A nanobody against a Chitinophaga RNA recognition motif

A tyrosine stands on a helix at one side of this site, next to a glutamate, a lysine and a strand rich in leucine and isoleucine. The target is an RNA recognition motif-containing protein from Chitinophaga, possibly just one domain of it, and the binder is a nanobody. All structures and outcomes here are computed predictions, and none comes from an assay.

Target sequence: MKIYVGNLHDKASEKELYNLFATFGMVLLIEIFTSGNGKSSGYGYVYMKDSNDGKSAITKLNNLNFMNQFLNIYEIE

Starting nanobody: QVQLVESGGGLVQAGGSLRLSCTASGRTSIISGIAWFRQAPGKEREFLATVELATDETYYMDSVKGRFTISRDKGKNTVYLQMDSLKPEDTAVYYCTAINRPGDYEKYWGQGTQVTVSS

Predicted complex (target, then binder):
Amino acid sequence: MKIYVGNLHDKASEKELYNLFATFGMVLLIEIFTSGNGKSSGYGYVYMKDSNDGKSAITKLNNLNFMNQFLNIYEIE
Amino acid sequence: QVQLVESGGGLVQAGGSLRLSCTASGRTSIISGIAWFRQAPGKEREFLATVELATDETYYMDSVKGRFTISRDKGKNTVYLQMDSLKPEDTAVYYCTAINRPGDYEKYWGQGTQVTVSS
């Protein structure tokens, strides 16, 4: 299951995003795309092994306040 | 640390095949997975497939499922990507990545190998 994570703080790390999602199930990998300059929000992809675990993660983590920004999380095909 | 070396890239005609290799060295005991990515000029890097080293389970993105196959030589710390039915749109630099998932999630990257598919 491929998950989009938007409105990431520019300093967000793959480790932190992994720790958020790993409590819901097995995470295969994470990618983050940020400028690193603090001027704009980044985004990322989370790939989870089990679709039901991914759906649970989306439900719990969407709109979470993470580093003073509310996460925008949804499934992508 | 972990070092990765990709090899096996080159020029091939559409419909042809190539086998890429990814050899890991260094602290390889910390690696839980190997993933393949590619990046064409001007495009976002694309995740293709991964293998879980403890179980040999493989996961493929739909764009390559049925055409690309991961295999391993466990004695050599080498993972292969067999690429069949190649298309011009498969032209990219191909990267392998070693992943340490538990605890301190980290990825280690190779330098990449060029694959060019001519029409």

Numbering runs sequentially along each chain, without an antibody numbering scheme. Every replacement is in the binder, and each variant is built on and compared with the parent, the best design so far.

1. Q: Binder Y59 in CDR2 touches target L28 and hydrogen-bonds to K49. Binder K107 in CDR3 forms a salt bridge with target E14 and a hydrogen bond to the I30 backbone. Is Y59M/K107Y predicted to strengthen binding?

A: No, predicted binding gets far weaker, and no reliable pose emerges. Losing the lysine's charge or the tyrosine's hydroxyl could each be responsible.

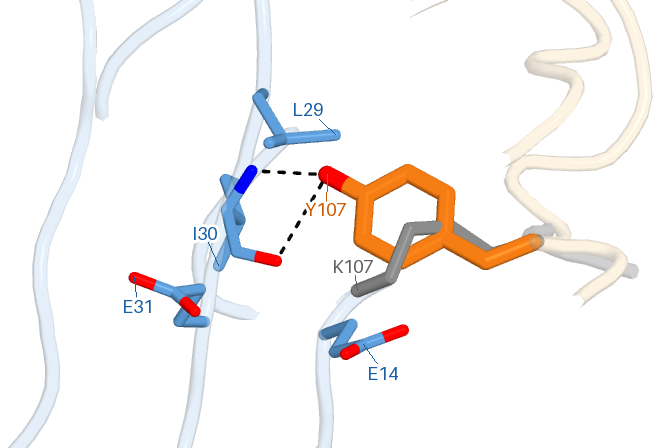
K107Y near target E14, L29, I30 and E31, with the old side chain gray, the new one orange and target residues blue. Each close-up shows one of several predicted models, with close polar atoms joined by dashes; only those that persist from model to model count as bonds in the text.

2. Q: Binder D104 in CDR3 lies against target K15. Is D104Y expected to outperform the parent at binding?

A: No, it is predicted to underperform badly, with no trustworthy pose. A large aromatic ring may not suit this spot beside the helix.

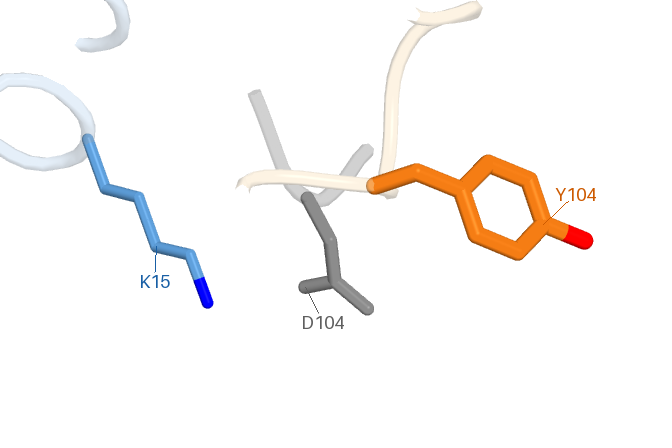
D104Y beside target K15, with the variant laid onto the parent's pose.

3. Q: Binder I34 in CDR1 and P102 in CDR3 make no lasting target contact. Can I order I34V/P102R without worrying about losing binding?

A: Yes, binding is predicted to improve, and this becomes the parent. Neither new residue holds the target steadily, so contacts do not explain the gain or say which replacement earns it.

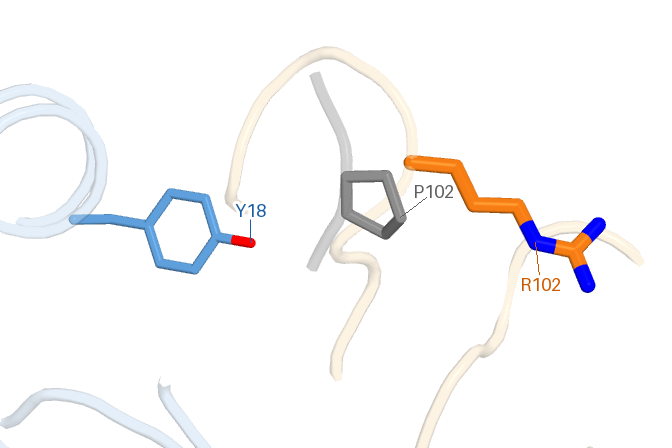
P102R near target Y18.

4. Q: Binder Y105 in CDR3 nestles among target E14, Y18 and I30, hydrogen-bonding to the I30 backbone. How does Y105F change predicted binding?

A: It erodes it. F105 touches target Y18, V27 and L29 but loses the hydrogen bond, and binder R101 leaves target Y18. Since only a hydroxyl is removed, that group probably holds the ring in place.

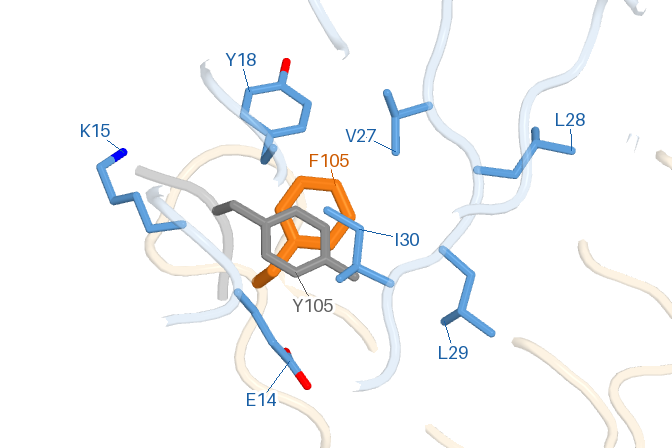
Y105F among target E14, K15, Y18 and V27 through I30.

5. Q: Binder G33 in CDR1 has no regular contact with the target. Can you tell me whether G33A damages the interface?

A: It is predicted to benefit binding instead, and it joins the parent. A33 makes no regular contact either. Alanine allows fewer backbone shapes than glycine, so it may steady the loop.

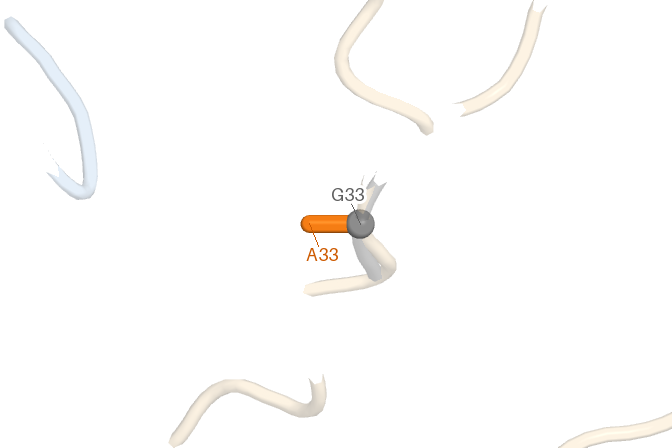
G33A, with no target residue close enough to draw.

6. Q: Binder A35 in CDR1 grazes target L29, while binder Y105 contacts target E14, K15, Y18, L29 and I30. Should A35I/Y105H go into the affinity-maturation round?

A: No; it seems to undermine predicted binding. I35 still only grazes target L29, and H105 keeps just K15 and Y18. Histidine may be too short to reach the target's I30 backbone, though A35I could share the blame.

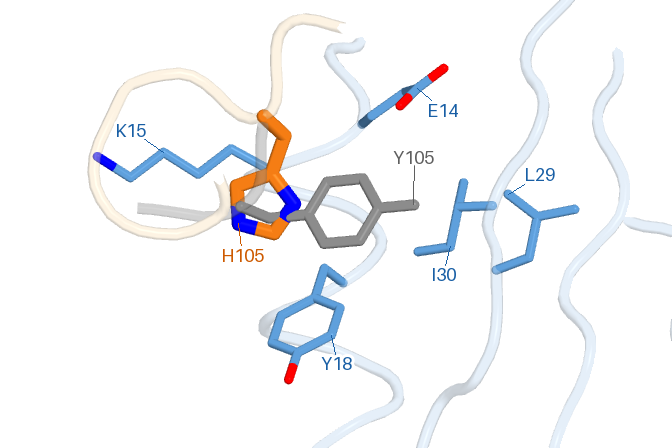
Y105H near target E14, K15, Y18, L29 and I30.

7. Q: Binder R101 in CDR3 leans on target Y18 and hydrogen-bonds to the L28 backbone. Is R101Y predicted to strengthen binding?

A: No, modelled binding gets weaker. Y101 preserves those interactions and adds contact with target L28, although binder E44 slips off target Y43. The local contacts offer little explanation; arginine's charge or flexibility may matter.

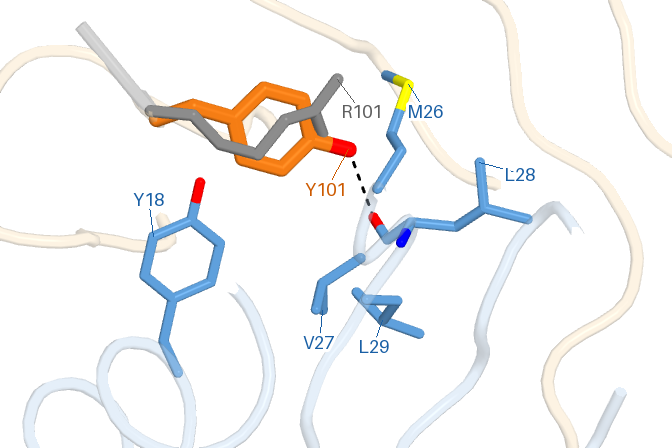
R101Y beside target Y18 and M26 through L29.

8. Q: Binder A35 sits at the edge of target L29, and binder R101 spans target Y18 and the L28 backbone. Is A35D/R101V expected to outperform the parent?

A: No, it is predicted to fall far short, and its pose is uncertain. A charge near the target's greasy L29 could be costly, as could valine's short reach.

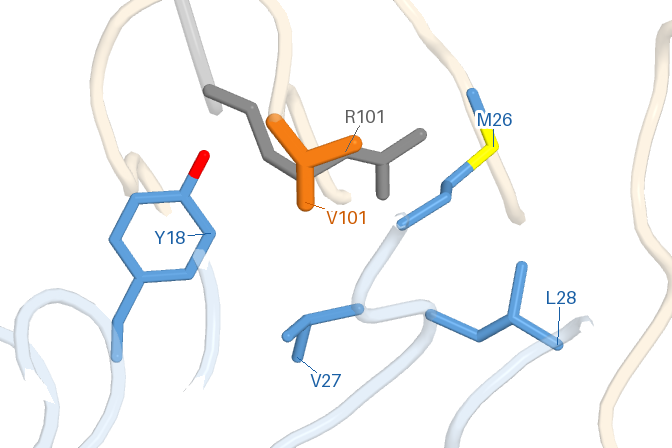
R101V near target Y18, M26, V27 and L28.

9. Q: Binder K107 pairs with target E14 and hydrogen-bonds to the I30 backbone. Can I order K107I without worrying about losing binding?

A: No, predicted binding drops steeply. I107 merely brushes target L29 and I30. A hydrocarbon side chain offers neither a charge nor a hydrogen-bond donor, which probably explains the loss.

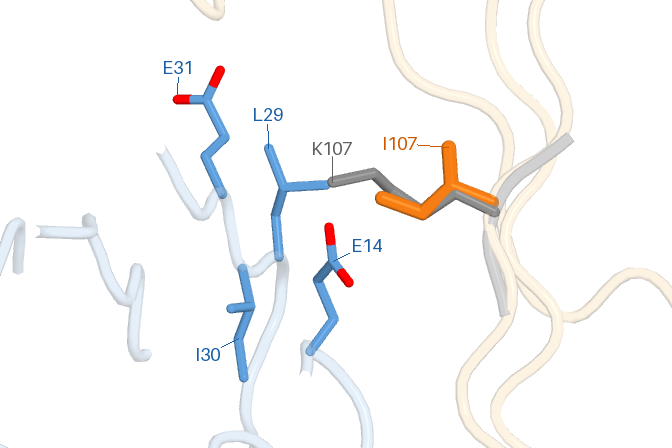
K107I near target E14, L29, I30 and E31.

10. Q: Binder A33 has no steady target contact, and binder I99 in CDR3 presses on target L29. Briefly, how does A33G/I99V change predicted binding?

A: It erodes it. G33 still makes no steady contact, and V99 only skims target L28 and L29. Looser hydrophobic packing may contribute, but the variant also undoes the helpful G33A, so valine's share is unclear.

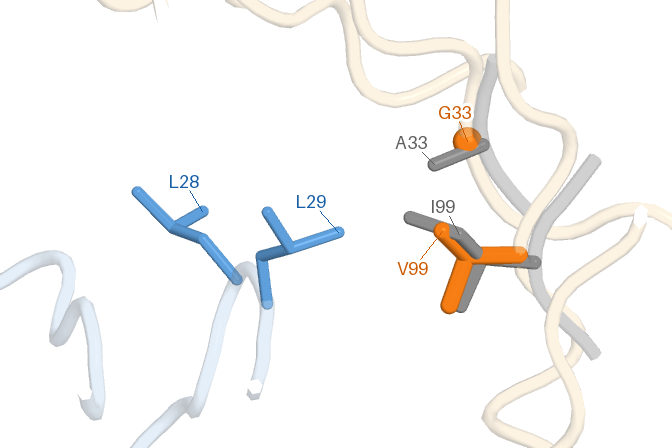
I99V and A33G, with target L28 and L29.

11. Q: Binder L53 in CDR2 makes no lasting target contact. Can you tell me whether L53I damages the interface?

A: Binding is predicted to hold about level, and the parent stays. I53 is similarly uninvolved, so exchanging these isomers probably changes little.

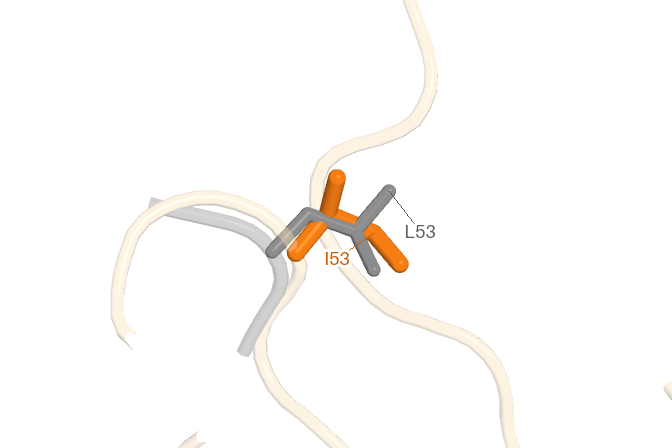
L53I, with no target residue near enough to show.

12. Q: Binder R101 and Y105 both touch target Y18, and they hydrogen-bond to the target backbone at L28 and I30, respectively. Should R101V/Y105I go into the affinity-maturation round?

A: No; it seems to undermine predicted binding severely. V101 just grazes target K15, while I105 touches only the helix, at E14, K15 and Y18. Together, these short nonpolar residues appear to give up CDR3's grip on the backbone at these positions.

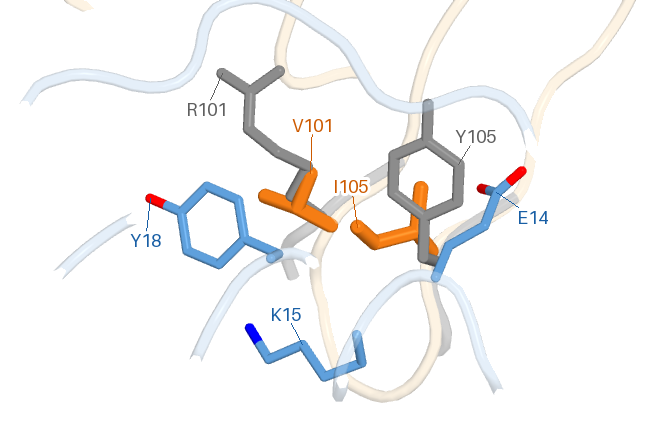
Y105I and R101V near target E14, K15 and Y18, with the parent laid onto the new pose.

13. Q: Binder E52 in CDR2 rests on target M26, and binder Y105 bridges the target's helix and strand. Is E52A/Y105R predicted to strengthen binding?

A: No, modelled binding gets much weaker. A52 loses target M26, and R105 keeps E14 and Y18 but lets go of L29 and I30. Either loss could matter.

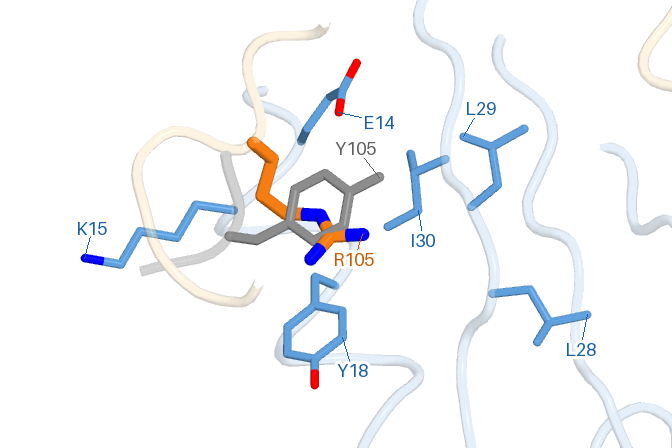
Y105R among target E14, K15, Y18, L28, L29 and I30.

14. Q: Binder N100 and G103, both in CDR3, lack steady target contacts. Is N100K/G103P expected to outperform the parent?

A: Yes, it is predicted to bind better, and it becomes the parent. Neither new residue gains a steady contact. Proline may stiffen the loop in a useful shape, but its effect cannot be separated from the lysine's.

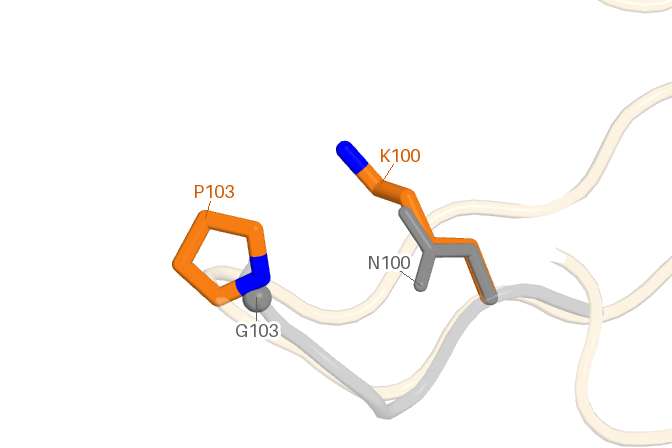
N100K and G103P, with no target residue close enough to draw.

15. Q: Binder D104 touches target K15, and binder K107 engages target E14 and the I30 backbone. Can I order D104W/K107Y without worrying about losing binding?

A: No, binding is predicted to drop sharply. W104 still meets target K15 and Y107 touches E14, but the salt bridge and hydrogen bond are gone. Both positions have already fared poorly when changed alone, so both may contribute.

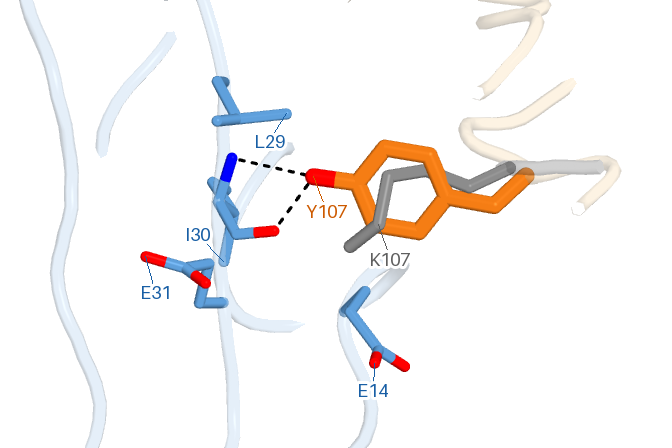
K107Y beside target E14, L29, I30 and E31.

16. Q: Binder E52 contacts target M26, while binder Y105 contacts target E14, Y18, L29 and I30. In short, how does E52I/Y105K change predicted binding?

A: It erodes it heavily. I52 stays on target M26, but K105 retains only Y18, and binder E44 loses target F33 and Y43. The missing ring is the likelier cause, though the pair cannot settle that.

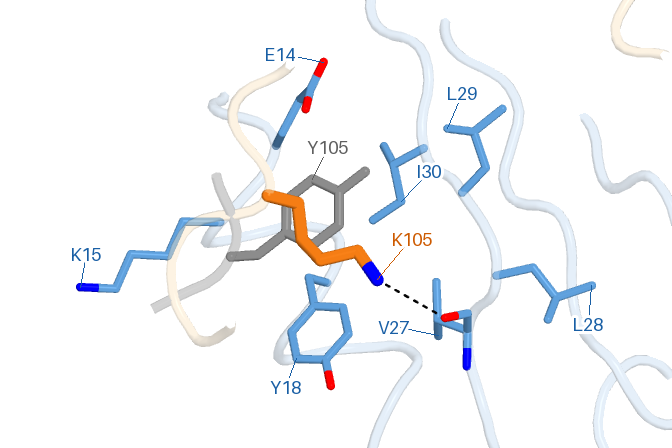
Y105K among target E14, K15, Y18 and V27 through I30.

17. Q: Binder Y105 lies between the target's helix and strand, hydrogen-bonded to the I30 backbone. Can you tell me whether Y105R alone damages the interface?

A: Yes, predicted binding suffers greatly. R105 hydrogen-bonds to the target's L28 backbone instead and loses the tyrosine's packing, while binder R102 takes over target Y18 from R101. New hydrogen bonds apparently cannot make up for the ring's fit.

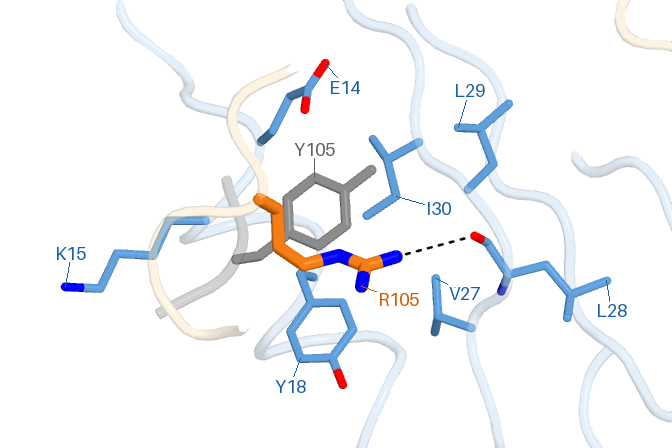
Y105R near target E14, K15, Y18 and V27 through I30.

18. Q: Binder D56 in CDR2 has no regular target contact, and binder D104 sits against target K15. Should D56G/D104I go into the affinity-maturation round?

A: It is optional; predicted binding seems unaffected, and the parent stays. G56 remains uninvolved, I104 keeps target K15, and binder Y105 now touches K15 too. This suggests that D104Y's trouble is aromatic bulk more than lost charge.

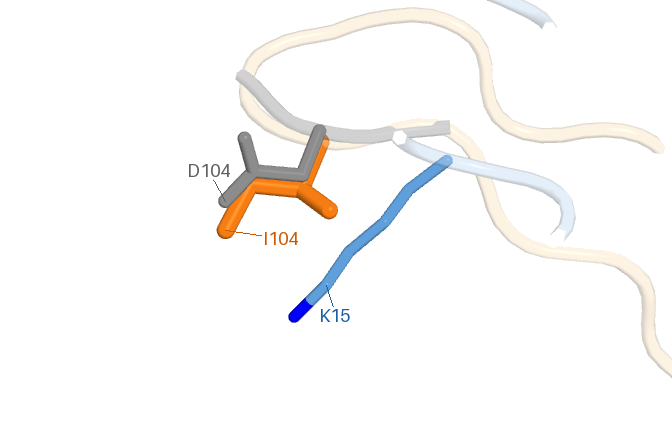
D104I beside target K15.

19. Q: Binder R101 and Y105 share target Y18, with R101 hydrogen-bonded to the target's V27 and L28 backbone and Y105 to that of I30. Is R101F/Y105W predicted to strengthen binding?

A: No, modelled binding gets far weaker. F101 touches target Y18 and M26, and W105 makes broad contact, including a hydrogen bond to E14. Yet neither keeps its bonding to the target backbone, and binder I99 leaves target L29. Extra aromatic surface seems a poor substitute.

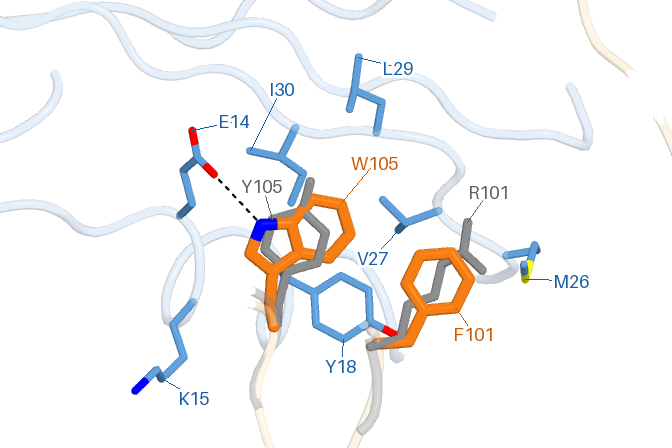
Y105W and R101F among target E14, K15, Y18, M26, V27, L29 and I30.

The best design overall comes from variant 14 and carries G33A/I34V/N100K/P102R/G103P. It is predicted to bind far better than the start, with a confidently modelled interface.

Final nanobody: QVQLVESGGGLVQAGGSLRLSCTASGRTSIISAVAWFRQAPGKEREFLATVELATDETYYMDSVKGRFTISRDKGKNTVYLQMDSLKPEDTAVYYCTAIKRRPDYEKYWGQGTQVTVSS

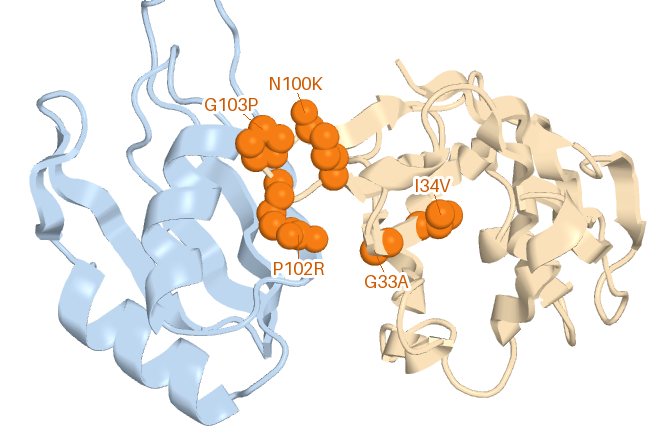
The final complex, with the target pale blue, the binder pale orange and side chains that differ from the start as orange spheres.

So what does this target want? The predictions favor a CDR3 that covers target Y18 while hydrogen-bonding to the neighboring backbone. That means tyrosine at binder 105 for its ring and hydroxyl, arginine at 101 for the target's V27 and L28 backbone, and lysine at 107 for target E14 and I30. Isoleucine at binder 99 suits target L29, on weaker evidence, and binder 104 appears to accept aspartate or isoleucine.

The modelled interface also uses the framework, which no variant changes. Binder F37 and F47 cover target L29, M61 meets target Y47, E44 hydrogen-bonds to target Y43 and Y45, and R45 pairs with target E31. In CDR2, binder E52 touches target M26, while E57 and Y59 engage target K49.

The predictions argue against replacing binder R101, Y105 or K107, and against large aromatics at 104. They favor keeping those anchors and tuning the loop residues around them, since every predicted gain comes from positions with no steady target contact.